Interviewer: The target is a helix-turn-helix transcriptional regulator from Pseudomonadota, and the site is a largely helical surface mixing hydrophobic and polar side chains.

The target's sequence is: MPISDNPKIKQIADALFAEPGDRTTLREGATRLATSERTLARLVESTTGLSFGRWRQQLHLMIALSQLAEGVSVQRVAGILGYDSVNAFITMFKKALGKSPTQYFSSLR

The starting minibinder, 91 residues long, is: MRRRRRRLRLLFKAFVDAFAVYIRTLLEERGDDDDDEGERVEDFLEFLKEDSDDNDPDFEEVFEAAKKFFEKNPMFEDFFYFFMRQLRRFA

Predicted structure:
């Protein structure tokens, strides 16, 4: 059931969503789709409006928020997303949303 | 059922916040001047924020509005796929 006209973008998004701790880079995505890095980067930008790295960061942010909303611990979410430390994850989260994960979900209560 | 409702409300608020971050990032990369697309996006965000602050939001109305919005704005479909998957897991 496609919602996007671009199945290659959907494939990359589905792969990142299924294995968010996998460090799929632009190179790895291009290899998976049997295309060049340059072609994939252009495809992501034309489809999403974002560079590949920024698009991946948005997907990671959405995954983090979803997992935390389900009650998964901050430590576990950092591990799921492949962060080297809980502090690295907290720094990314705070940069994106202005609050630590704990502060963010406390303010929603 | 109150736990399921609370989780859906939290997930919806999380979607609205993540979507706003995505929109701001996109507008920054496209420059300072907004086009008609940017204005329609801001109107949709205001609708979502008003609904997300409601203690008992109408998620069916939100889903239908989001579905129609993403049909007209396919560059945001990644958020729609992600959002629908998360909400289906709670439904």
């Amino acid at each position: 059931m496609p919602i996007s006209d671009n199945p290659k973008i959907k494939q990359i998004a589905d792969a990142l969503f299924a294995e968010p701790g996998d460090r799929t880079t632009l190179r790895e995505g291009a290899t998976r789709l049997a295309t060049s890095e340059r072609t994939l980067a252009r495809l992501v930008e034309s489809t999403t409006g974002l560079s590949f790295g920024r698009w991946r960061q948005q997907l990671h942010l959405m995954i983090a928020l979803s997992q935390l909303a389900e009650g998964v611990s901050v430590q576990r979410v950092a591990g799921i997303l492949g962060y080297d430390s809980v502090n690295a994850f907290i720094t990314m989260f705070k940069k994106a949303l202005g609050k630590s994960p704990t502060q963010y979900f406390s303010s929603l209560r | 059922m109150r736990r399921r409702r609370r989780r859906l409300r939290l997930l919806f608020k999380a979607f609205v916040d993540a979507f706003a971050v995505y929109i701001r990032t996109l507008l920054e990369e496209r420059g300072d001047d907004d086009d008609d697309e940017g204005e329609r996006v801001e109107d949709f965000l205001e609708f979502l924020k008003e609904d997300s602050d409601d203690n008992d939001p109408d998620f069916e109305e939100v889903f239908e509005a989001a579905k129609k919005f993403f049909e007209k704005n396919p560059m945001f479909e990644d958020f729609f796929y992600f959002f629908m998957r998360q909400l289906r897991r709670f439904a």

How do they meet?

Designer: Binder helix 1 runs along target residues including Leu50, Leu61, Leu65 and Leu108, while helix 4 covers the target's Phe17 and Met62. All the complexes are computed models, so every outcome is a prediction, not a measurement. Each design is compared with the reference, the best so far.

Interviewer: What does F82Q+F90A do?

Designer: It is predicted to be harmless, and the start remains the reference. In binder helix 4, Gln82 keeps the old ring's contact with target Phe17 and trades Met62 for Ala13 and Leu59. Ala90 still meets target Glu70. Neither ring seems essential here.

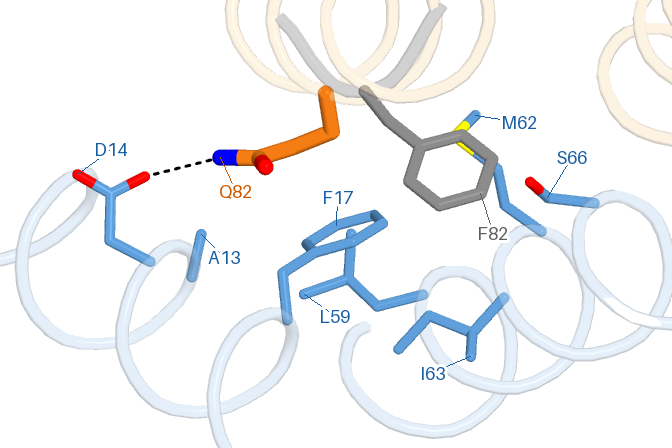
F82Q is shown near target Phe17, Leu59 and Met62, with the old side chain gray, the new one orange and target residues blue. Each close-up shows one of several predicted models, with close polar atoms joined by dashes; a bond that most other predictions lack is treated as absent in the text.

Interviewer: And F82I+Q86I?

Designer: Predicted binding is about the same. Binder Ile82 keeps target Phe17 and Met62 and adds Leu59, while Ile86 rests against Phe17 and Met62, where glutamine only grazed the surface. The added hydrophobic contact brings no clear benefit.

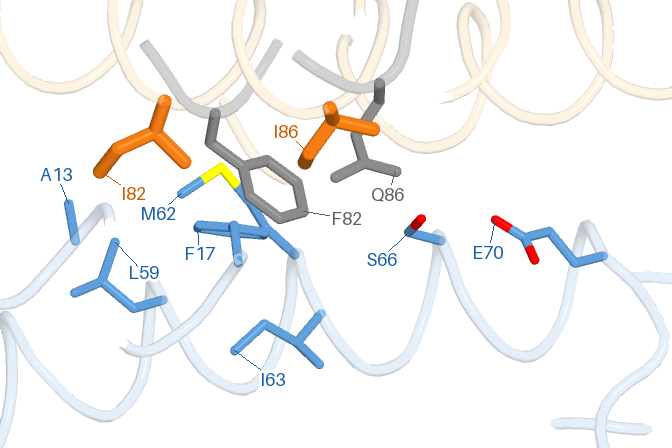
F82I+Q86I is shown with target Phe17, Leu59 and Met62.

Interviewer: What about E77I+Y81F?

Designer: This pair is also predicted to be harmless. Binder position 77 has no lasting contact either way, and Phe81 loses tyrosine's contact with target Pro2, which appears dispensable.

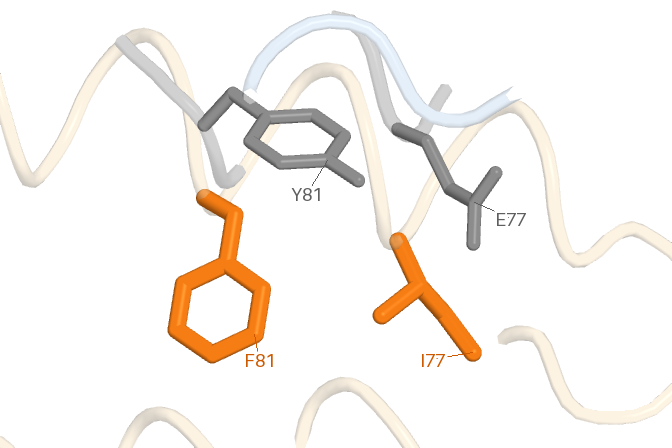
E77I+Y81F is shown with the old binder laid onto the new pose and no target residue close enough to draw.

Interviewer: How does V21Y+Y81F fare?

Designer: It leaves predicted binding essentially unchanged. In binder helix 1, the larger Tyr21 exchanges target Leu61 for Gln58 and Ala96, while Phe81 in helix 4 moves from target Pro2 to Ile3. These trades may simply balance.

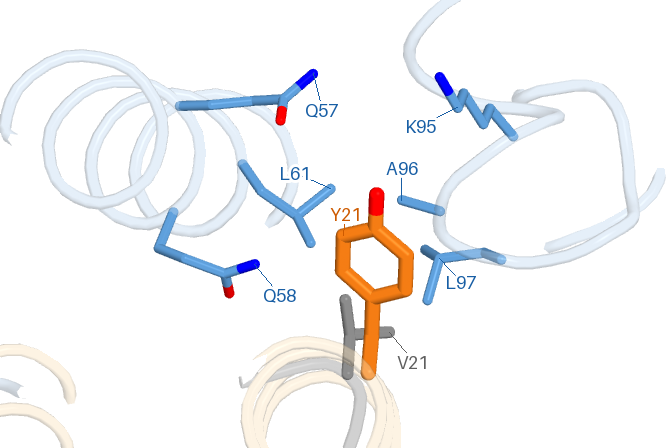
V21Y is shown among target Gln58, Leu61 and Ala96.

Interviewer: And D78T+F82H?

Designer: No real change is predicted. Binder Thr78 brushes the target, where aspartate had no steady partner. His82 keeps target Phe17, swaps Met62 for Ala13 and hydrogen-bonds to Asp14, so a polar ring seems acceptable here too.

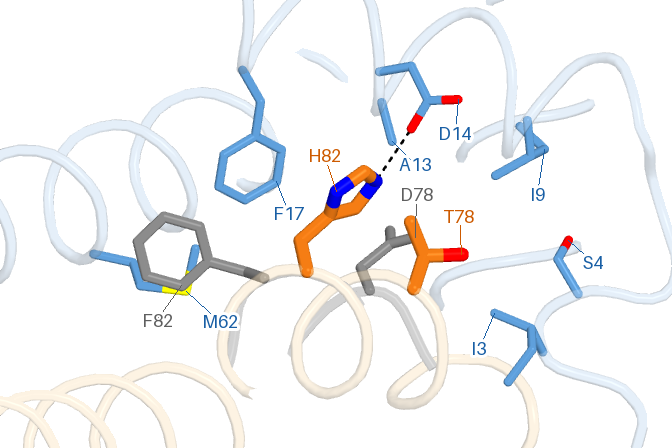
D78T+F82H is shown with target Ile3, Ala13, Asp14 and Phe17.

Interviewer: What comes of T25F+Y81L?

Designer: It is predicted to be harmless, and the start is still the reference. Binder Phe25 retains target Arg54 but leaves Leu50, and Leu81 lets go of target Pro2. A new salt bridge from binder Glu28 to target Arg54 may offset those losses.

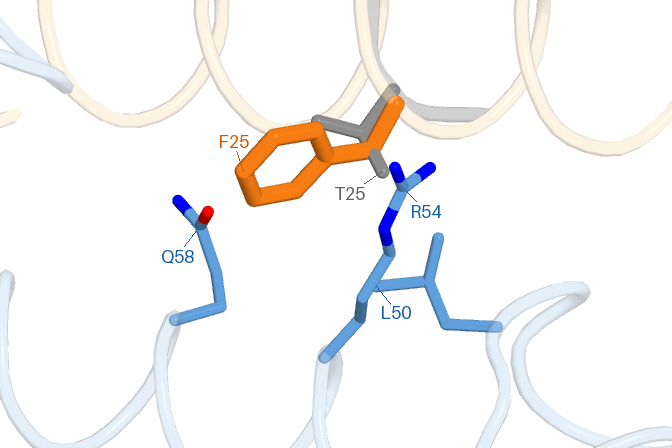
T25F is shown beside target Leu50, Arg54 and Gln58.

Interviewer: What about K13L+F79L?

Designer: This is predicted to strengthen binding greatly, and it becomes the reference. Binder Leu13 lies against target Leu108 as lysine did, plausibly a better match for that hydrophobic neighbor. Leu79 gives up phenylalanine's contact with target Met62 and only skims Ile3 and Thr48.

The binder also shifts: its Arg7 forms a salt bridge with target Glu70, and its Leu10 and Val21 reach target Ala69 and Ala96, respectively. Removing the bulky ring may allow this reseating, but neither mutation can be credited alone.

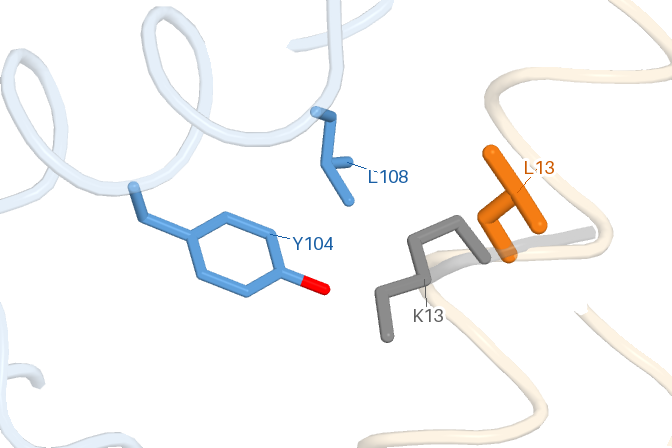
K13L is shown with target Tyr104 and Leu108.

Interviewer: How does L10A+A14I compare with that reference?

Designer: It is predicted to be very harmful. Binder Leu10 touched target Ala69, Phe105 and Leu108, and the short alanine holds none of them. One helical turn along, Ile14 keeps target Leu65 and adds Phe105 and Leu108. Perhaps that fails to replace the leucine, or the branched side chain crowds a spot suited to alanine.

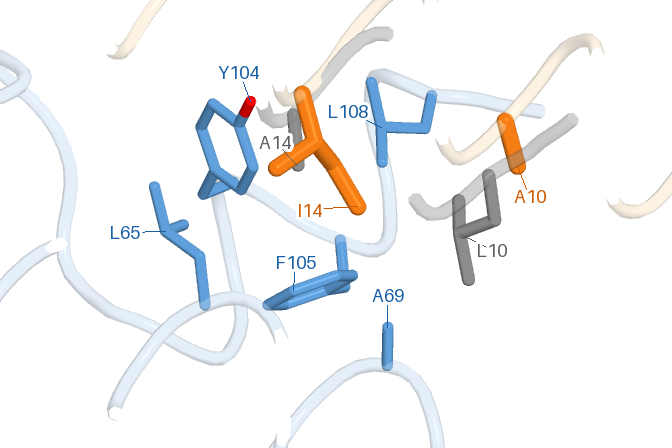
L10A+A14I is shown with target Leu65, Ala69, Phe105 and Leu108.

Interviewer: And D17I+F90R?

Designer: The pair is predicted to weaken binding sharply, and the binder can no longer be placed reliably. In the reference, its Asp17 hydrogen-bonds to target Tyr104, and its Phe90 sits against target Phe17 and Ser66. Isoleucine cannot make that bond, and arginine puts a charge where a ring was. Either could be responsible.

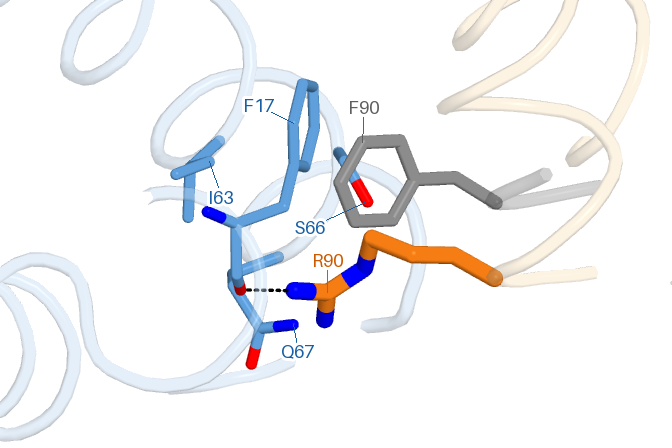
F90R is shown near target Phe17, Ile63 and Ser66.

Interviewer: What does D78T+F83Y do?

Designer: Predicted binding is far weaker. In this reference, binder Asp78 hydrogen-bonds to target Ser4 and the backbone of Ile3, whereas Thr78 hardly reaches that segment. Binder Tyr83 keeps target Met62 and adds a hydrogen bond to Gln58. Threonine may have been tolerated earlier because Asp78 then had no bonds to lose, though Tyr83 could share the blame.

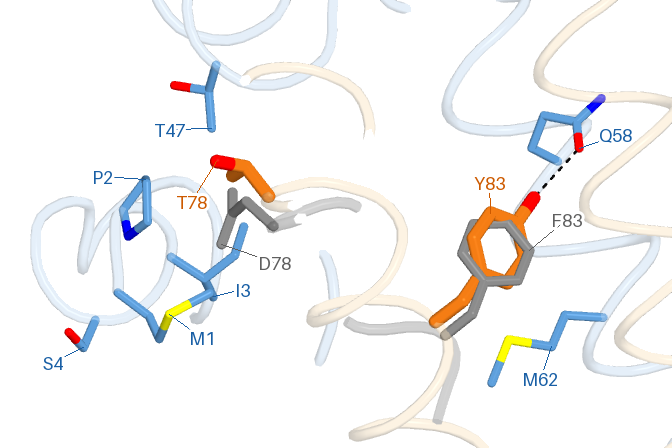
D78T+F83Y is shown with target Ile3, Ser4, Gln58 and Met62.

Interviewer: And V21F+F82Y?

Designer: This design is predicted to be helpful and becomes the reference, with K13L+F79L retained. Binder Phe21 keeps valine's contact with target Ala96 and trades Leu61 for Gln58, while binder Ala18 picks up Leu61. Tyr82 holds target Ile3 and Leu59 and adds Met62. The larger side chains may fill the interface better, although their separate contributions are unknown.

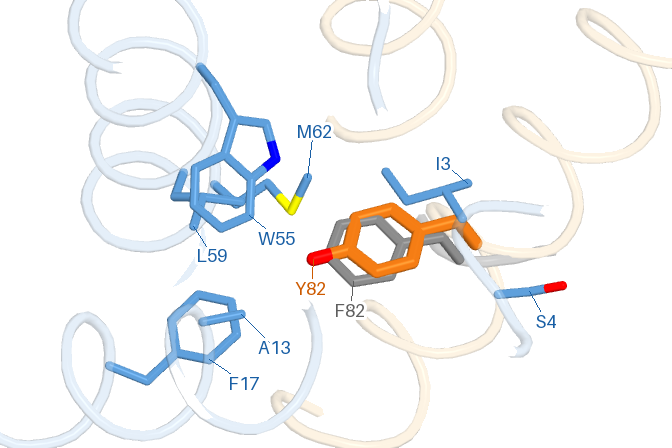
F82Y is shown among target Ile3, Leu59 and Met62.

Interviewer: What happens with A18Y+Y22S?

Designer: It is predicted to be severely harmful, with no dependable bound arrangement. Binder Ala18 sat against target Leu61, where tyrosine may not fit. Binder Tyr22 touched target Leu50, Trp55 and Gln58 and hydrogen-bonded to the backbone of Thr48. Serine keeps a hydroxyl but lacks the ring's surface and reach.

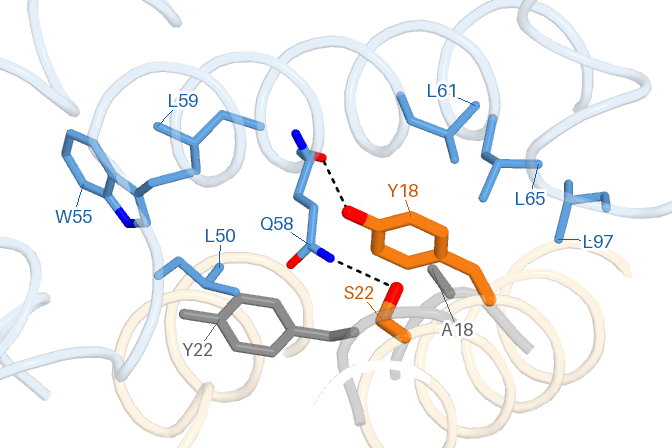
A18Y+Y22S is shown with target Leu50, Trp55, Gln58 and Leu61.

Interviewer: How about E77Y+Q86I?

Designer: Those mutations are predicted to be harmless, and the reference stands. Binder position 77 still finds no steady partner, and Ile86 meets target Phe17 and Met62 just as glutamine does, suggesting the amide is unnecessary.

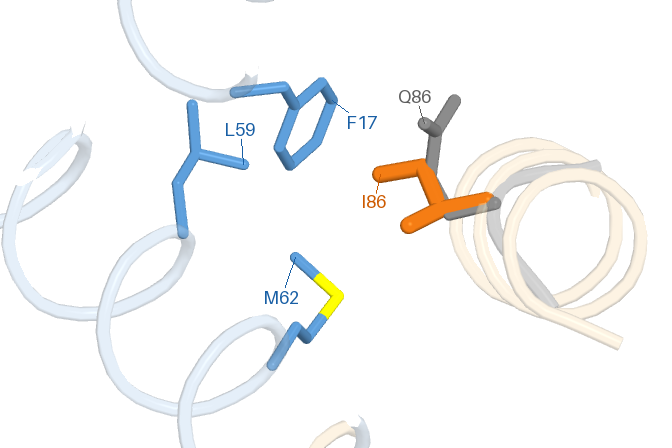
Q86I is shown beside target Phe17, Leu59 and Met62.

Interviewer: And A18Y+D78L?

Designer: A large loss of binding is predicted, and the binder's placement becomes uncertain. Its small Ala18, next to target Leu61, again becomes bulky, and leucine cannot reproduce Asp78's hydrogen bonds to target Ile3 and Ser4. Both are plausible causes.

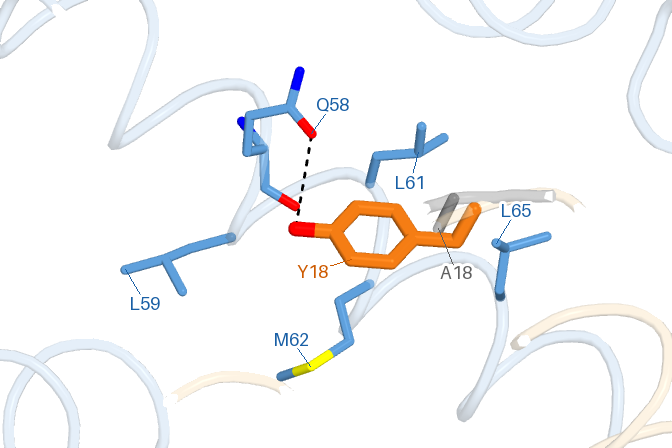
A18Y is shown with target Gln58, Leu61 and Leu65.

Interviewer: What about A18Y+Y81Q?

Designer: This too is predicted to weaken binding greatly. Binder position 81 has no steady contact before or after, so suspicion falls on Tyr18. It hydrogen-bonds to target Gln58 and spreads beyond Leu61 onto Met62 and Leu65, yet binder Asp78 loses its hydrogen bonds and Leu79 leaves target Ile3. The ring probably gains local contacts at the expense of helix 4's fit.

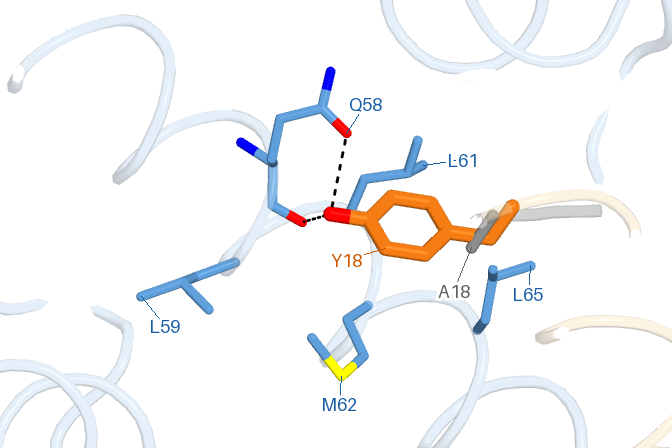
A18Y is shown among target Gln58, Leu61, Met62 and Leu65.

Interviewer: What does L11Y+Y22S do?

Designer: It is predicted to weaken binding severely, leaving no trustworthy placement. Binder Leu11 fitted against target Ser66 and Ala69, where tyrosine may be too large, and Ser22 again removes the ring lying on target Leu50 and Trp55. Neither effect is isolated.

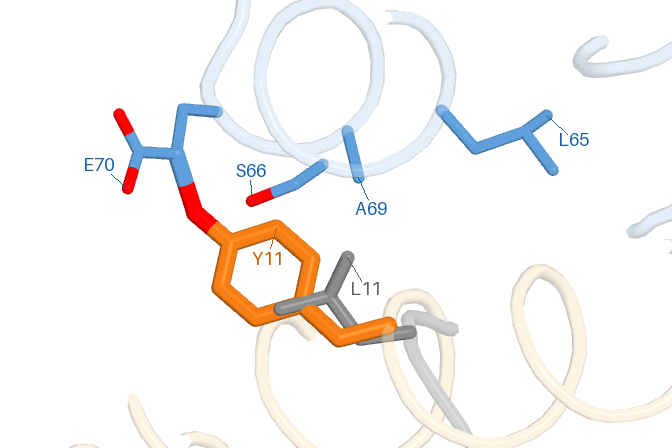
L11Y is shown near target Leu65, Ser66, Ala69 and Glu70.

Interviewer: How does T25V+Q86I fare?

Designer: The pair is predicted to be very harmful, so the reference stands. Binder Thr25 touched target Leu50 and hydrogen-bonded to Gln58; valine, similar in shape but lacking the hydroxyl, meets Arg54 instead. Binder Ile86 keeps target Phe17 but loses Met62.

Q86I is tolerated on this reference alongside E77Y, which points toward T25V. The earlier design with Phe25 may have escaped harm because its reference lacked that Thr25 hydrogen bond.

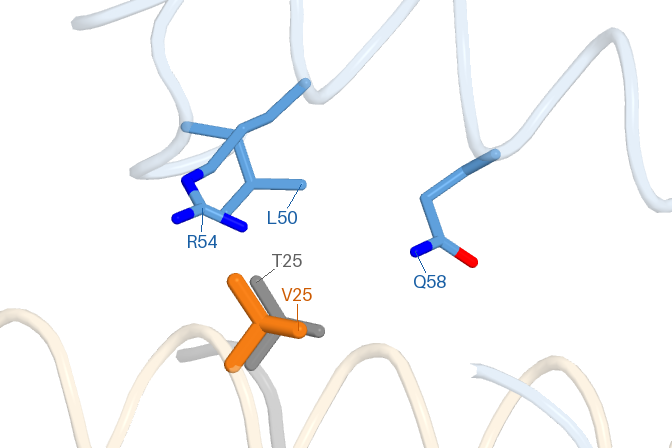
T25V is shown with target Leu50, Arg54 and Gln58.

Interviewer: Which design is best overall?

Designer: It carries K13L+V21F+F79L+F82Y and is predicted to bind far more strongly than the start. Its sequence is: MRRRRRRLRLLFLAFVDAFAFYIRTLLEERGDDDDDEGERVEDFLEFLKEDSDDNDPDFEEVFEAAKKFFEKNPMFEDLFYYFMRQLRRFA

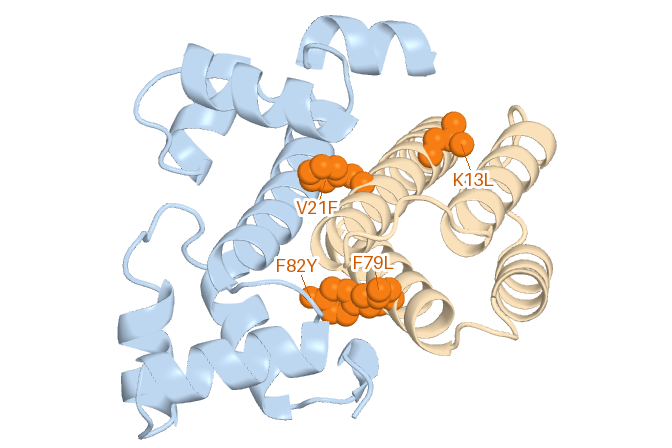
The final complex is shown with the target pale blue, the binder pale orange and the side chains of K13L+V21F+F79L+F82Y as orange spheres.

Interviewer: What does this target want from a binder?

Designer: On binder helix 1, the predictions favor leucines at 10, 11 and 13, small residues at 14 and 18, and aromatic rings at 21 and 22, with hydrogen bonds from Asp17, Tyr22 and Thr25. On helix 4, they favor Asp78 bonding to the target's N-terminal segment, with Leu79, Tyr82, Phe83 and Phe90 covering hydrophobic surface, while 77 and 81 appear permissive. Since the mutations come in pairs, these assignments are inferences. The predictions argue most against adding bulk at 18, shrinking well-packed side chains such as those at 10 and 22, and removing polar groups that already have a partner.